# Mutating an antibody Fv against mouse CEACAM5

The target is the Ig-like V-type domain of the mouse cell adhesion molecule CEACAM5.

Target sequence: GESVLLLVHNLPKNLQSLFWYKGVIAEEKSELIQHIIATSSSLPGPAHSGRETVYSNGSLLLQRVMQNDTGFYTLLTMSTDLKDEIAHVQLQ

Starting heavy (HC) and light (LC) chains, each numbered sequentially: VH: EVQLVQSGAEVKKPGSSVKVSCKASGYKFYKYAMHWVRQAPGQGLEWIGEIQTRDGEPKYNQKFKDRATLTVDKSTSTAYMELSSLRSEDTAVYYCARALGTYGDNALAVWGQGTLVTVSS VL: DIQMTQSPSSVSASVGDRVTITCKASQSIGDDFAWYQQKPGKSPKLLIYKTGNLFSGVPSRFSDSGSGTDFTLTISSLQPEDFATYFCQQAYSSPWTFGGGTKVEIK

The predicted pose of the binder on its target:
């Protein structure tokens, strides 16, 4: 039931937005939340549970963590230089 | 890496229809709108419309609204433009082009190679 | 529809020349604006968007200025690969519209 912060290092230059996914594959149905840099706003995805908060540094706060929340999370970053990047973070 | 590959050239008779495909690769297809632009020989560029790839919602240049149909197939990462009731003045190179971003940056960053559609009797 | 009036329609220039192309919108479009380069038989390529934002891979000799209705593209020192047709584009309102183009040719 505690909160966990999933940390991200080295966000790309010219970041436009970022997306968090449950699992190792960044597929639409697994999208948890999007964060838009220009407006500092977040939008829920199809897998959003209401427990997710994304910060502009890319970190994901997941509240009230349960055993079925364990596993990999995927961060997709989108930038205006056409170099979208993927990172994986494990919640244990 | 990011690529848009279009279907081949077509020769059509007046009154018929054409459907041009645009296969996307190297990025998450559902995150970027797809635009369609045409260029008649020796002429400038004309915007036909755009489609939101996530939900398939199109927006058309009113000039083409009654004849153009934009669709997407997310499972194959492919966008389609169909133009019906073809006339000789529809002879042009048709381009698909991906938006630069999903918010606030209204430009066309990646273009397909173009598809020549020739309408002649 | 917002009309984009581009001038000149062509310009003859030599390598090393400074080239200036203008584009005028029929109403204010803020900075919802872009410049494209097109070579014969090729697709357009994005150069600059939202005034002042050079697209990835575009050389620094390309710059632009303007807002509202009057926009300018400048090539500070023309190179052999810059001989092409240039188009401006507004994305302020639907339908998106393009200027008529400026062909930059070898003198």
């Amino acid at each position: 039931g505690e909160s966990v912060l999933l940390l991200v290092h080295n966000l790309p230059k010219n970041l436009q937005s970022l997306f968090w996914y449950k699992g190792v594959i960044a597929e639409e149905k697994s999208e948890l939340i999007q964060h838009i840099i220009a407006t500092s706003s977040s939008l829920p995805g199809p897998a959003h549970s209401g427990r997710e908060t994304v910060y502009s540094n890319g970190s994901l706060l997941l509240q009230r963590v349960m055993q079925n929340d364990t596993g990999f999370y995927t961060l997709l970053t989108m930038s205006t230089d056409l170099k979208d990047e993927i990172a994986h973070v494990q919640l244990q | 890496e990011v690529q848009l590959v279009q279907s081949g050239a077509e020769v059509k008779k007046p009154g018929s229809s054409v459907k041009v495909s645009c296969k996307a690769s190297g990025y998450k297809f559902y995150k970027y709108a797809m635009h369609w632009v045409r260029q008649a020989p020796g002429q400038g560029l004309e915007w036909i419309g755009e489609i939101q790839t996530r939900d398939g919602e199109p927006k058309y240049n009113q000039k083409f609204k009654d004849r153009a149909t934009l669709t997407v197939d997310k499972s194959t990462s492919t966008a389609y433009m169909e133009l019906s009731s073809l006339r000789s003045e529809d002879t042009a190179v048709y381009y698909c082009a991906r938006a630069l971003g999903t918010y606030g940056d209204n430009a066309l960053a990646v273009w397909g190679q173009g598809t020549l559609v020739t309408v002649s009797s | 529809d917002i009309q984009m009036t581009q001038s000149p329609s062509s310009v003859s220039a030599s390598v090393g020349d400074r080239v200036t192309i203008t584009c005028k919108a029929s109403q204010s479009i803020g900075d919802d604006f872009a410049w494209y380069q097109q070579k014969p038989g090729k697709s357009p390529k994005l150069l600059i968007y939202k005034t002042g934002n050079l697209f990835s891979g575009v050389p620094s000799r390309f710059s632009d200025s303007g807002s509202g209705t009057d926009f300018t593209l400048t090539i500070s020192s023309l190179q052999p690969e810059d001989f092409a047709t240039y188009f401006c584009q507004q994305a302020y309102s639907s339908p998106w519209t393009f200027g008529g183009g400026t062909k930059v040719e070898i003198k």

Every structure and binding effect here is computed rather than measured.

## 1. HC Y103L

HC Y103, in CDR-H3, lies against target I36, A38 and T39. The Y103L variant's predicted grip on the target is looser than before. The variant cannot be placed reliably on the target, so its contacts are unknown. A flat aromatic ring may cover this patch better than a branched aliphatic side chain. The starting design remains the parent sequence.

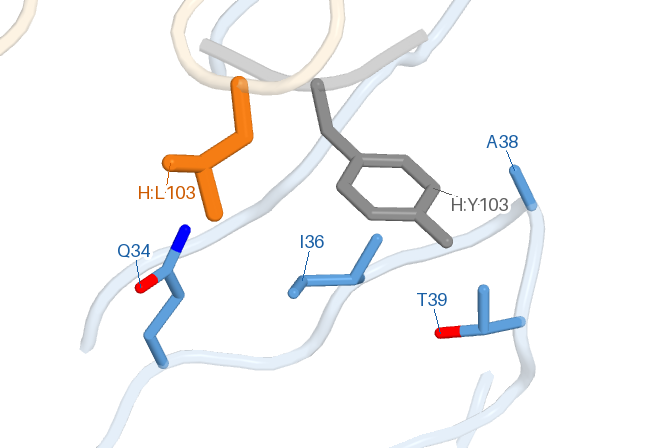
HC Y103L overlaid on the parent pose, with the old side chain gray, the new one orange, and target Q34, I36, A38 and T39 blue. The close-ups each come from a single predicted structure, whose polar contacts are dashed; the text counts only contacts that most of the models share.

## 2. HC R98L

HC R98, at the base of CDR-H3, only grazes target L82. If R98L is applied, binding is expected to go down. No dependable pose emerges to show why. Arginine here often supports the shape of CDR-H3, so the cost may be indirect. The mutation is dropped.

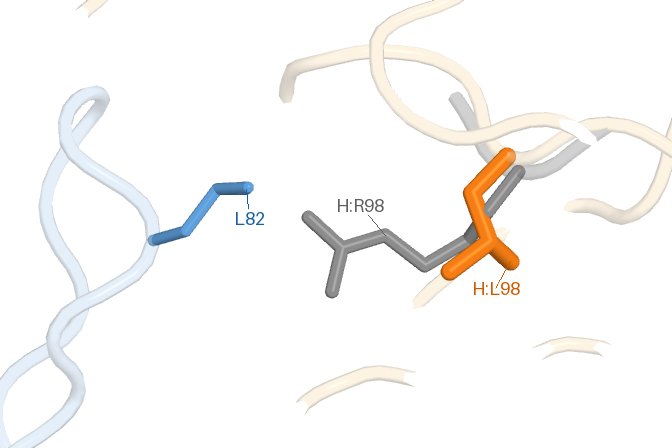
HC R98L overlaid on the parent pose, near target L82.

## 3. HC G101L

HC G101, in CDR-H3, makes marginal contact with target Q16. Following G101L, the modelled complex is far more stable. The leucine rests against target Q16, and new hydrogen bonds join the HC L100 backbone to target Q16 and HC T102 to target S17. HC Y30 loses its bond to target E31. Replacing flexible glycine probably both adds contact surface and steadies the loop. This variant becomes the parent sequence.

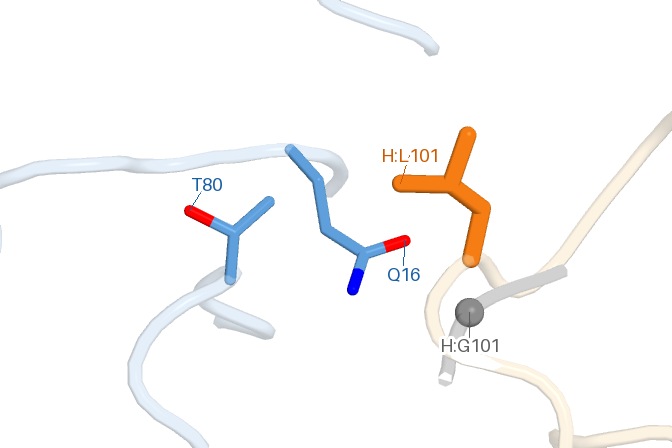
HC G101L with target Q16 and T80.

## 4. HC K28L+T53V

HC K28, in CDR-H1, leans on target L76, while HC T53, in CDR-H2, has no lasting target contact. Taken as a pair, K28L+T53V appears to favor binding in the prediction. HC L28 meets both target A26 and L76, and HC V53 still makes no steady contact.

Elsewhere, HC Y30 regains its hydrogen bond to target E31, HC T102 forms one to target Q34, and HC K31 reaches target L76. The HC Y32 bond to target D84 and the HC R54 salt bridge to target E28 are lost. Leucine plausibly suits its nonpolar neighbors better than lysine, but neither mutation can be credited alone. Both enter the parent sequence.

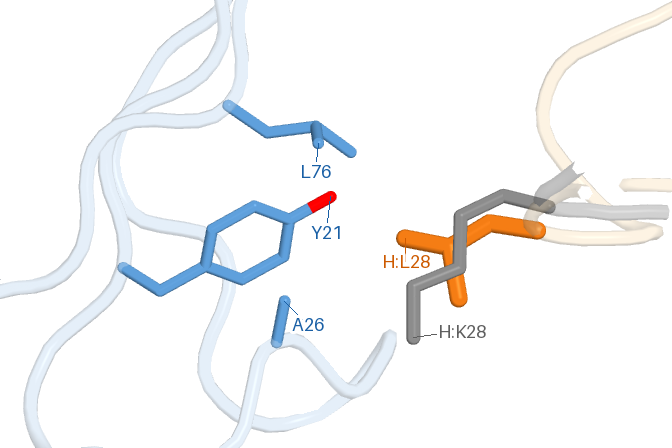
HC K28L with target Y21, A26 and L76.

## 5. HC T102Q

HC T102, in CDR-H3, hydrogen-bonds to target S17 and Q34 and, through its backbone, to target Q16. It also touches target F19 and M78. After T102Q, the predicted affinity is lower. Glutamine keeps these contacts except the bond to target Q34, which passes to HC Y103. HC L28, K31 and L101 lose their packing against target A26, L76 and Q16, respectively. The longer side chain may unsettle both loops, and threonine stays.

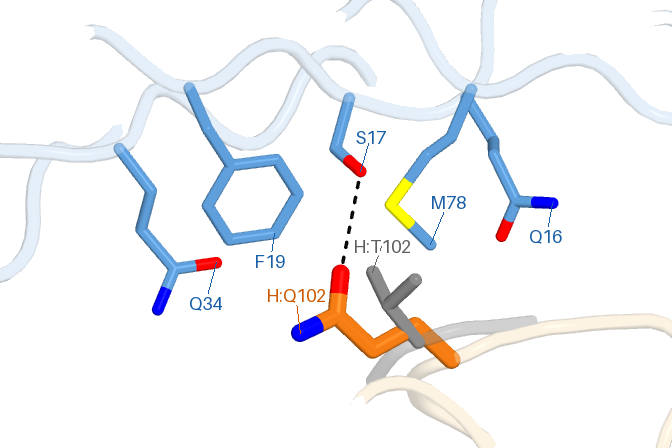
HC T102Q with target Q16, S17, F19, Q34 and M78.

## 6. HC Y32D

HC Y32, in CDR-H1, sits against target M78. Grafting Y32D onto the parent sequence loosens its modelled grip. Aspartate scarcely reaches the methionine, and HC T102 loses both its contact with target F19 and its hydrogen bond to target Q34. A short, charged group is probably a poor substitute for a ring on this nonpolar surface. Tyrosine is kept.

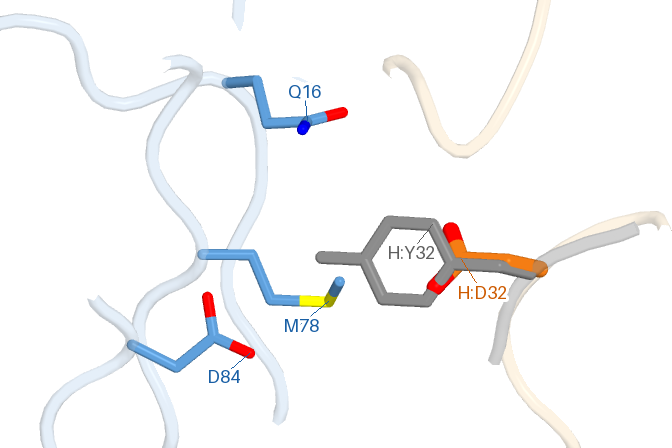
HC Y32D with target Q16, M78 and D84.

## 7. HC A109V

HC A109, in CDR-H3, just brushes target L82. The A109V variant's computed grip is about as tight as before. Valine makes fuller contact with that leucine, but HC T102 loses contact with target M78. The gain and loss may cancel, and the parent sequence is unchanged.

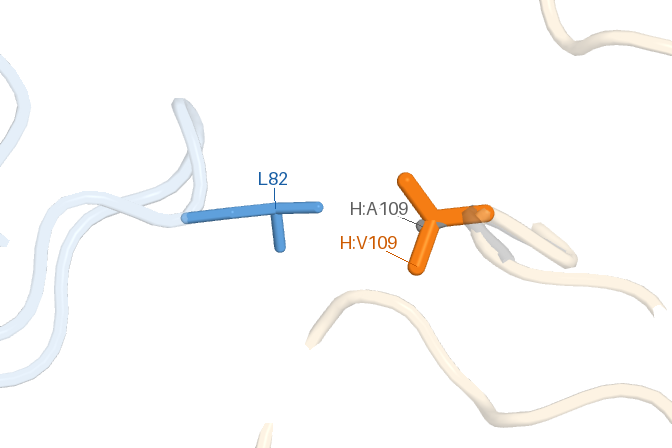
HC A109V with target L82.

## 8. HC L28I

HC L28 contacts target A26 and L76. If L28I is applied, binding is predicted to stay roughly flat. Isoleucine retains only the contact with target L76, which HC K31 no longer packs against. The position seems to tolerate either hydrophobic shape. Leucine stays.

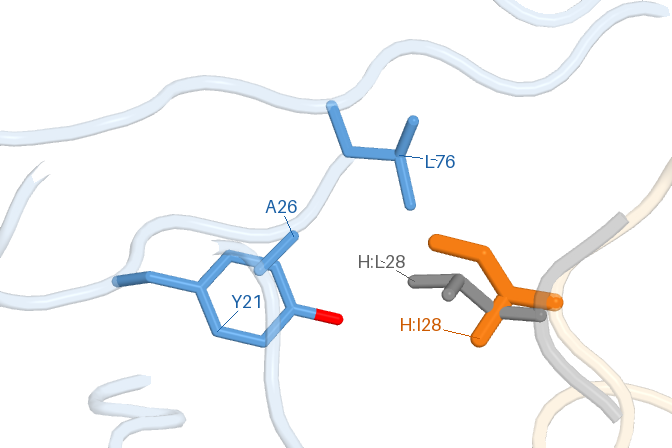
HC L28I with target Y21, A26 and L76.

## 9. HC K31P

HC K31, in CDR-H1, stretches across target F19, L76 and M78 and hydrogen-bonds to target Y21. Following K31P, the complex is predicted to be more stable. Proline keeps only the contacts with target F19 and M78. HC L28 also loses target A26, and HC T102 loses target F19.

The contacts alone do not explain the gain. Proline may stiffen the loop, and it avoids the cost of partly burying a charge on a hydrophobic patch. K31P joins the parent sequence.

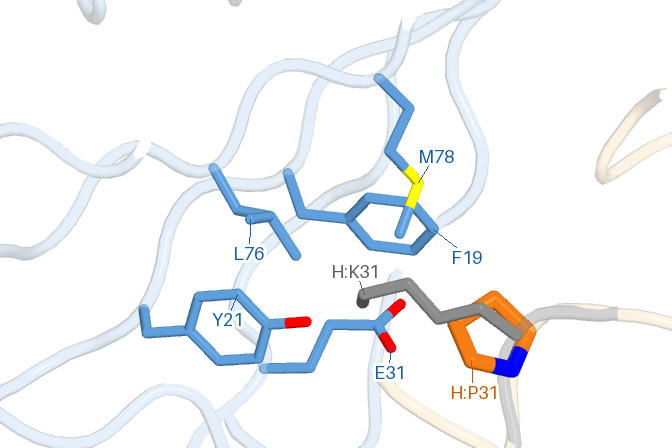
HC K31P with target F19, Y21, E31, L76 and M78.

## 10. HC Y103F

HC Y103 now covers target I36 and A38. Taken on its own, Y103F appears neutral for predicted binding. Phenylalanine holds on to target I36 alone. Set beside Y103L, this suggests that the ring matters more than the hydroxyl. The parent sequence keeps tyrosine.

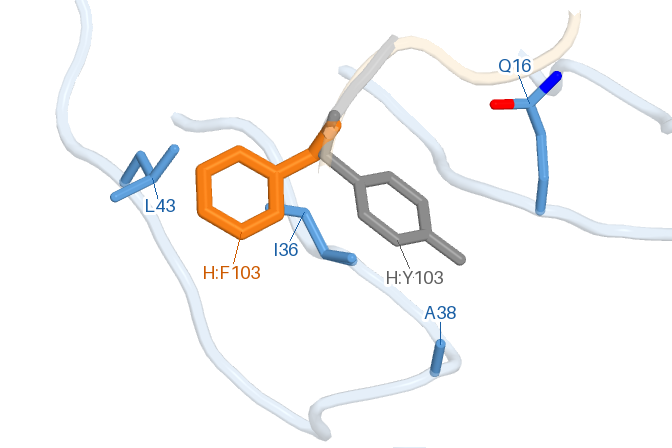
HC Y103F with target Q16, I36, A38 and L43.

## 11. HC P31L+L101G

HC P31 rests on target F19 and M78, and HC L101 on target Q16. After P31L+L101G, the computed affinity is far lower. HC L31 keeps proline's partners, but HC G101 hardly reaches target Q16. The hydrogen bonds from the HC L100 backbone to target Q16 and from HC T102 to target Q34 disappear. In exchange, HC D105 bonds to target Q16 and HC T102 touches target F19.

The result mirrors variant 3, making the return to glycine the likely main cause, although losing proline may contribute. Neither mutation is kept.

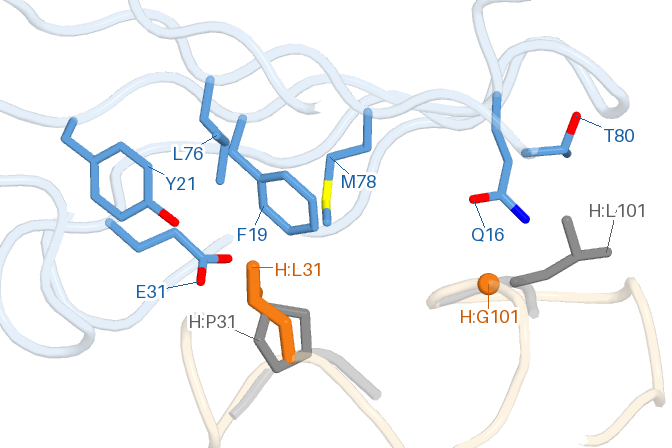
HC P31L+L101G with target residues including Q16, F19 and M78.

## 12. LC Y49N

LC Y49, a framework residue, lies against target T80 and hydrogen-bonds to it. Grafting Y49N onto the parent sequence leaves its predicted grip essentially unchanged. The shorter asparagine has no persistent target contact, which suggests that this interaction contributes little. The mutation is not carried forward.

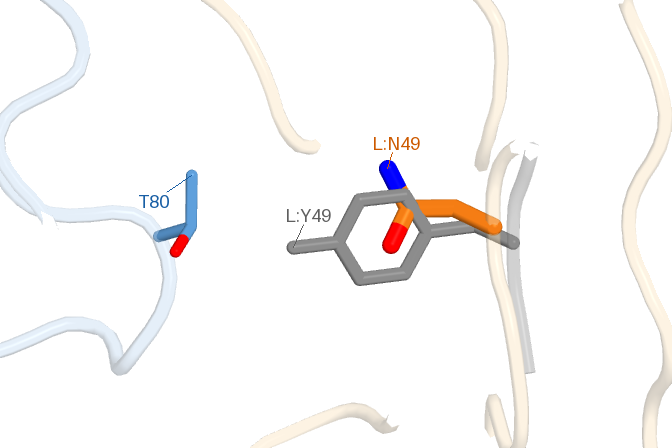
LC Y49N with target T80.

## 13. HC T102P

HC T102 hydrogen-bonds to target S17 and Q34, and through its backbone to target Q16. The T102P variant's modelled grip is looser than before. Proline trades all these bonds for packing against target F19 and M78. HC L101 gains contact with target T80, but the HC L100 backbone loses its bond to target Q16. Proline has neither a hydroxyl nor a backbone NH, and the added packing apparently cannot replace the polar network. Threonine stays.

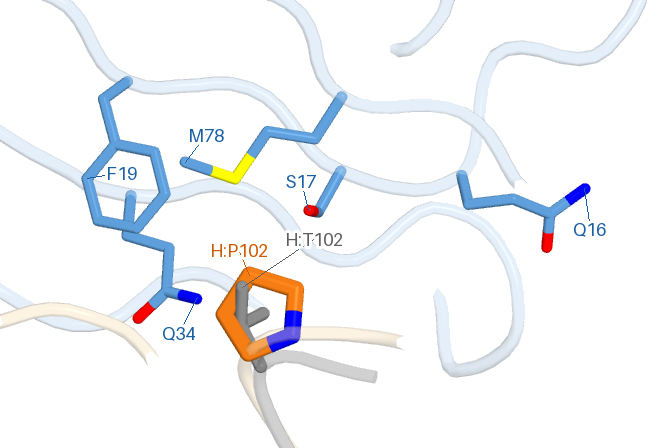
HC T102P with target Q16, S17, F19, Q34 and M78.

## 14. HC R54V+Y103V

HC R54, in CDR-H2, forms a salt bridge with target E31, while HC Y103 lies over target I36 and A38. If R54V+Y103V is applied, binding is expected to fall. HC V54 merely skims target E28, and HC V103 retains only target I36. Losing the charge pair, the ring or both could be responsible. The parent sequence stands.

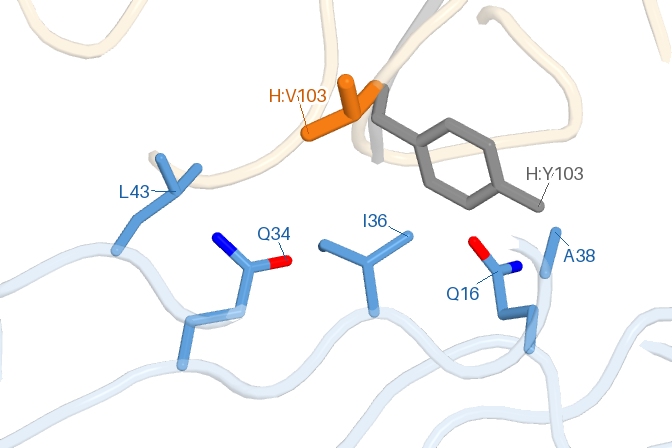
HC Y103V with target Q16, Q34, I36, A38 and L43.

## 15. HC Y32R

The HC Y32 ring contacts target M78. Following Y32R, the computed complex is less stable. Arginine still lies against the methionine, so the contacts offer no explanation. Together with Y32D, the result suggests that a neutral aromatic suits this spot better than either charge. Tyrosine is retained.

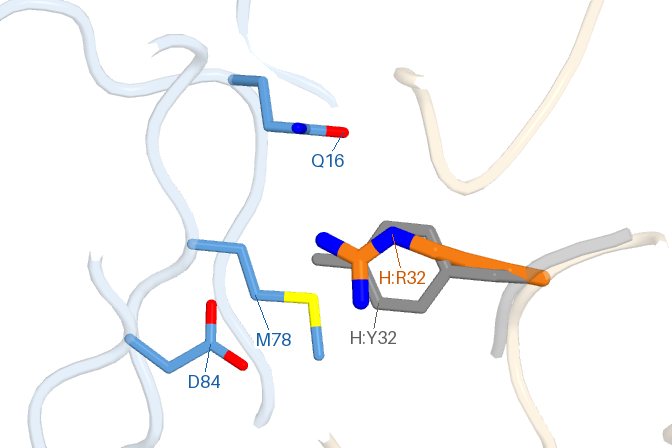
HC Y32R with target Q16, M78 and D84.

## 16. HC R54W

HC R54 pairs its positive charge with target E31. Taken on its own, R54W is predicted to disfavor binding. Tryptophan loses the salt bridge and makes only glancing contact with target E28, although HC T102 regains target F19. As R54V+Y103V also hints, this acidic patch seems to prefer a cation to a hydrophobic group. The mutation is dropped.

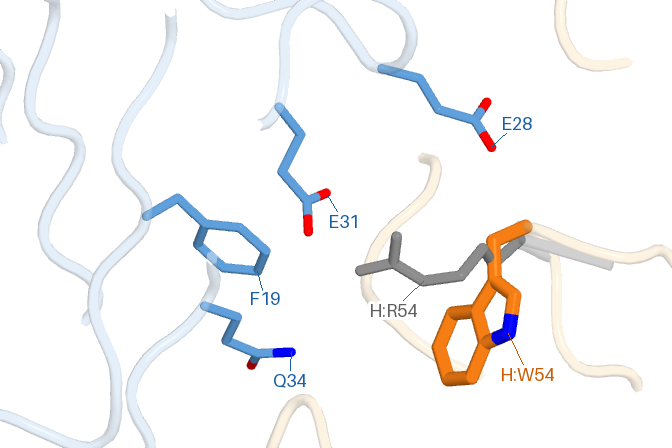
HC R54W with target F19, E28, E31 and Q34.

## The resulting design and the target's preferences

The best design overall is variant 9, which carries HC K28L+K31P+T53V+G101L with an unchanged LC. It is predicted to bind far better than the starting design, and its interface is modelled with confidence.

Final sequence: VH: EVQLVQSGAEVKKPGSSVKVSCKASGYLFYPYAMHWVRQAPGQGLEWIGEIQVRDGEPKYNQKFKDRATLTVDKSTSTAYMELSSLRSEDTAVYYCARALLTYGDNALAVWGQGTLVTVSS VL: DIQMTQSPSSVSASVGDRVTITCKASQSIGDDFAWYQQKPGKSPKLLIYKTGNLFSGVPSRFSDSGSGTDFTLTISSLQPEDFATYFCQQAYSSPWTFGGGTKVEIK

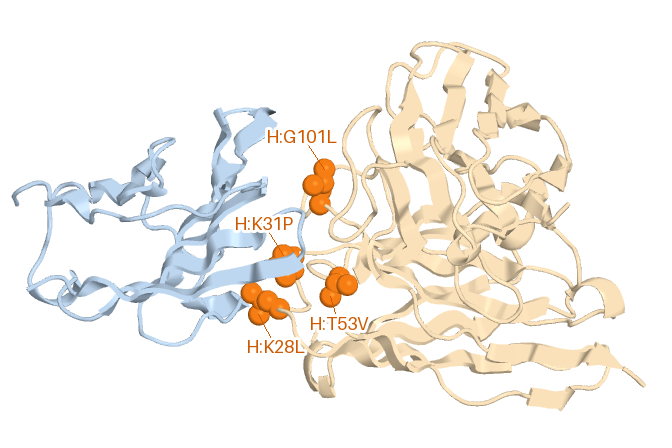
The whole final complex, with the target pale blue, the binder pale orange and the side chains that differ from the start as orange spheres.

The predictions favor an interface carried mainly by the HC loops. In CDR-H3, the largest gain comes from leucine at HC 101, resting against target Q16. Beside it, a small polar threonine at HC 102 bonds to target S17 and Q34, while the HC L100 and T102 backbones hold target Q16. HC 103 does best with an aromatic ring, tyrosine or phenylalanine, over target I36.

Against the hydrophobic strand surface of target F19, L76 and M78, the predictions favor uncharged CDR-H1 residues: proline at HC 31, tyrosine at HC 32, and leucine or isoleucine at HC 28, although the gain there is never separated from HC T53V. Positive charge fits better opposite the acidic residues, where HC R54 meets target E31 and framework HC K74 meets target E28. HC Y30 adds hydrogen bonds to target Y21 and E31, though neither it nor HC K74 is tested by mutation. Extra bulk at HC 109 and the LC Y49 contact make little predicted difference.

The predictions argue against glycine at HC 101, glutamine or proline at HC 102, an aliphatic residue at HC 103, lysine at HC 31, either charge at HC 32, and hydrophobic replacements for HC R54 or R98.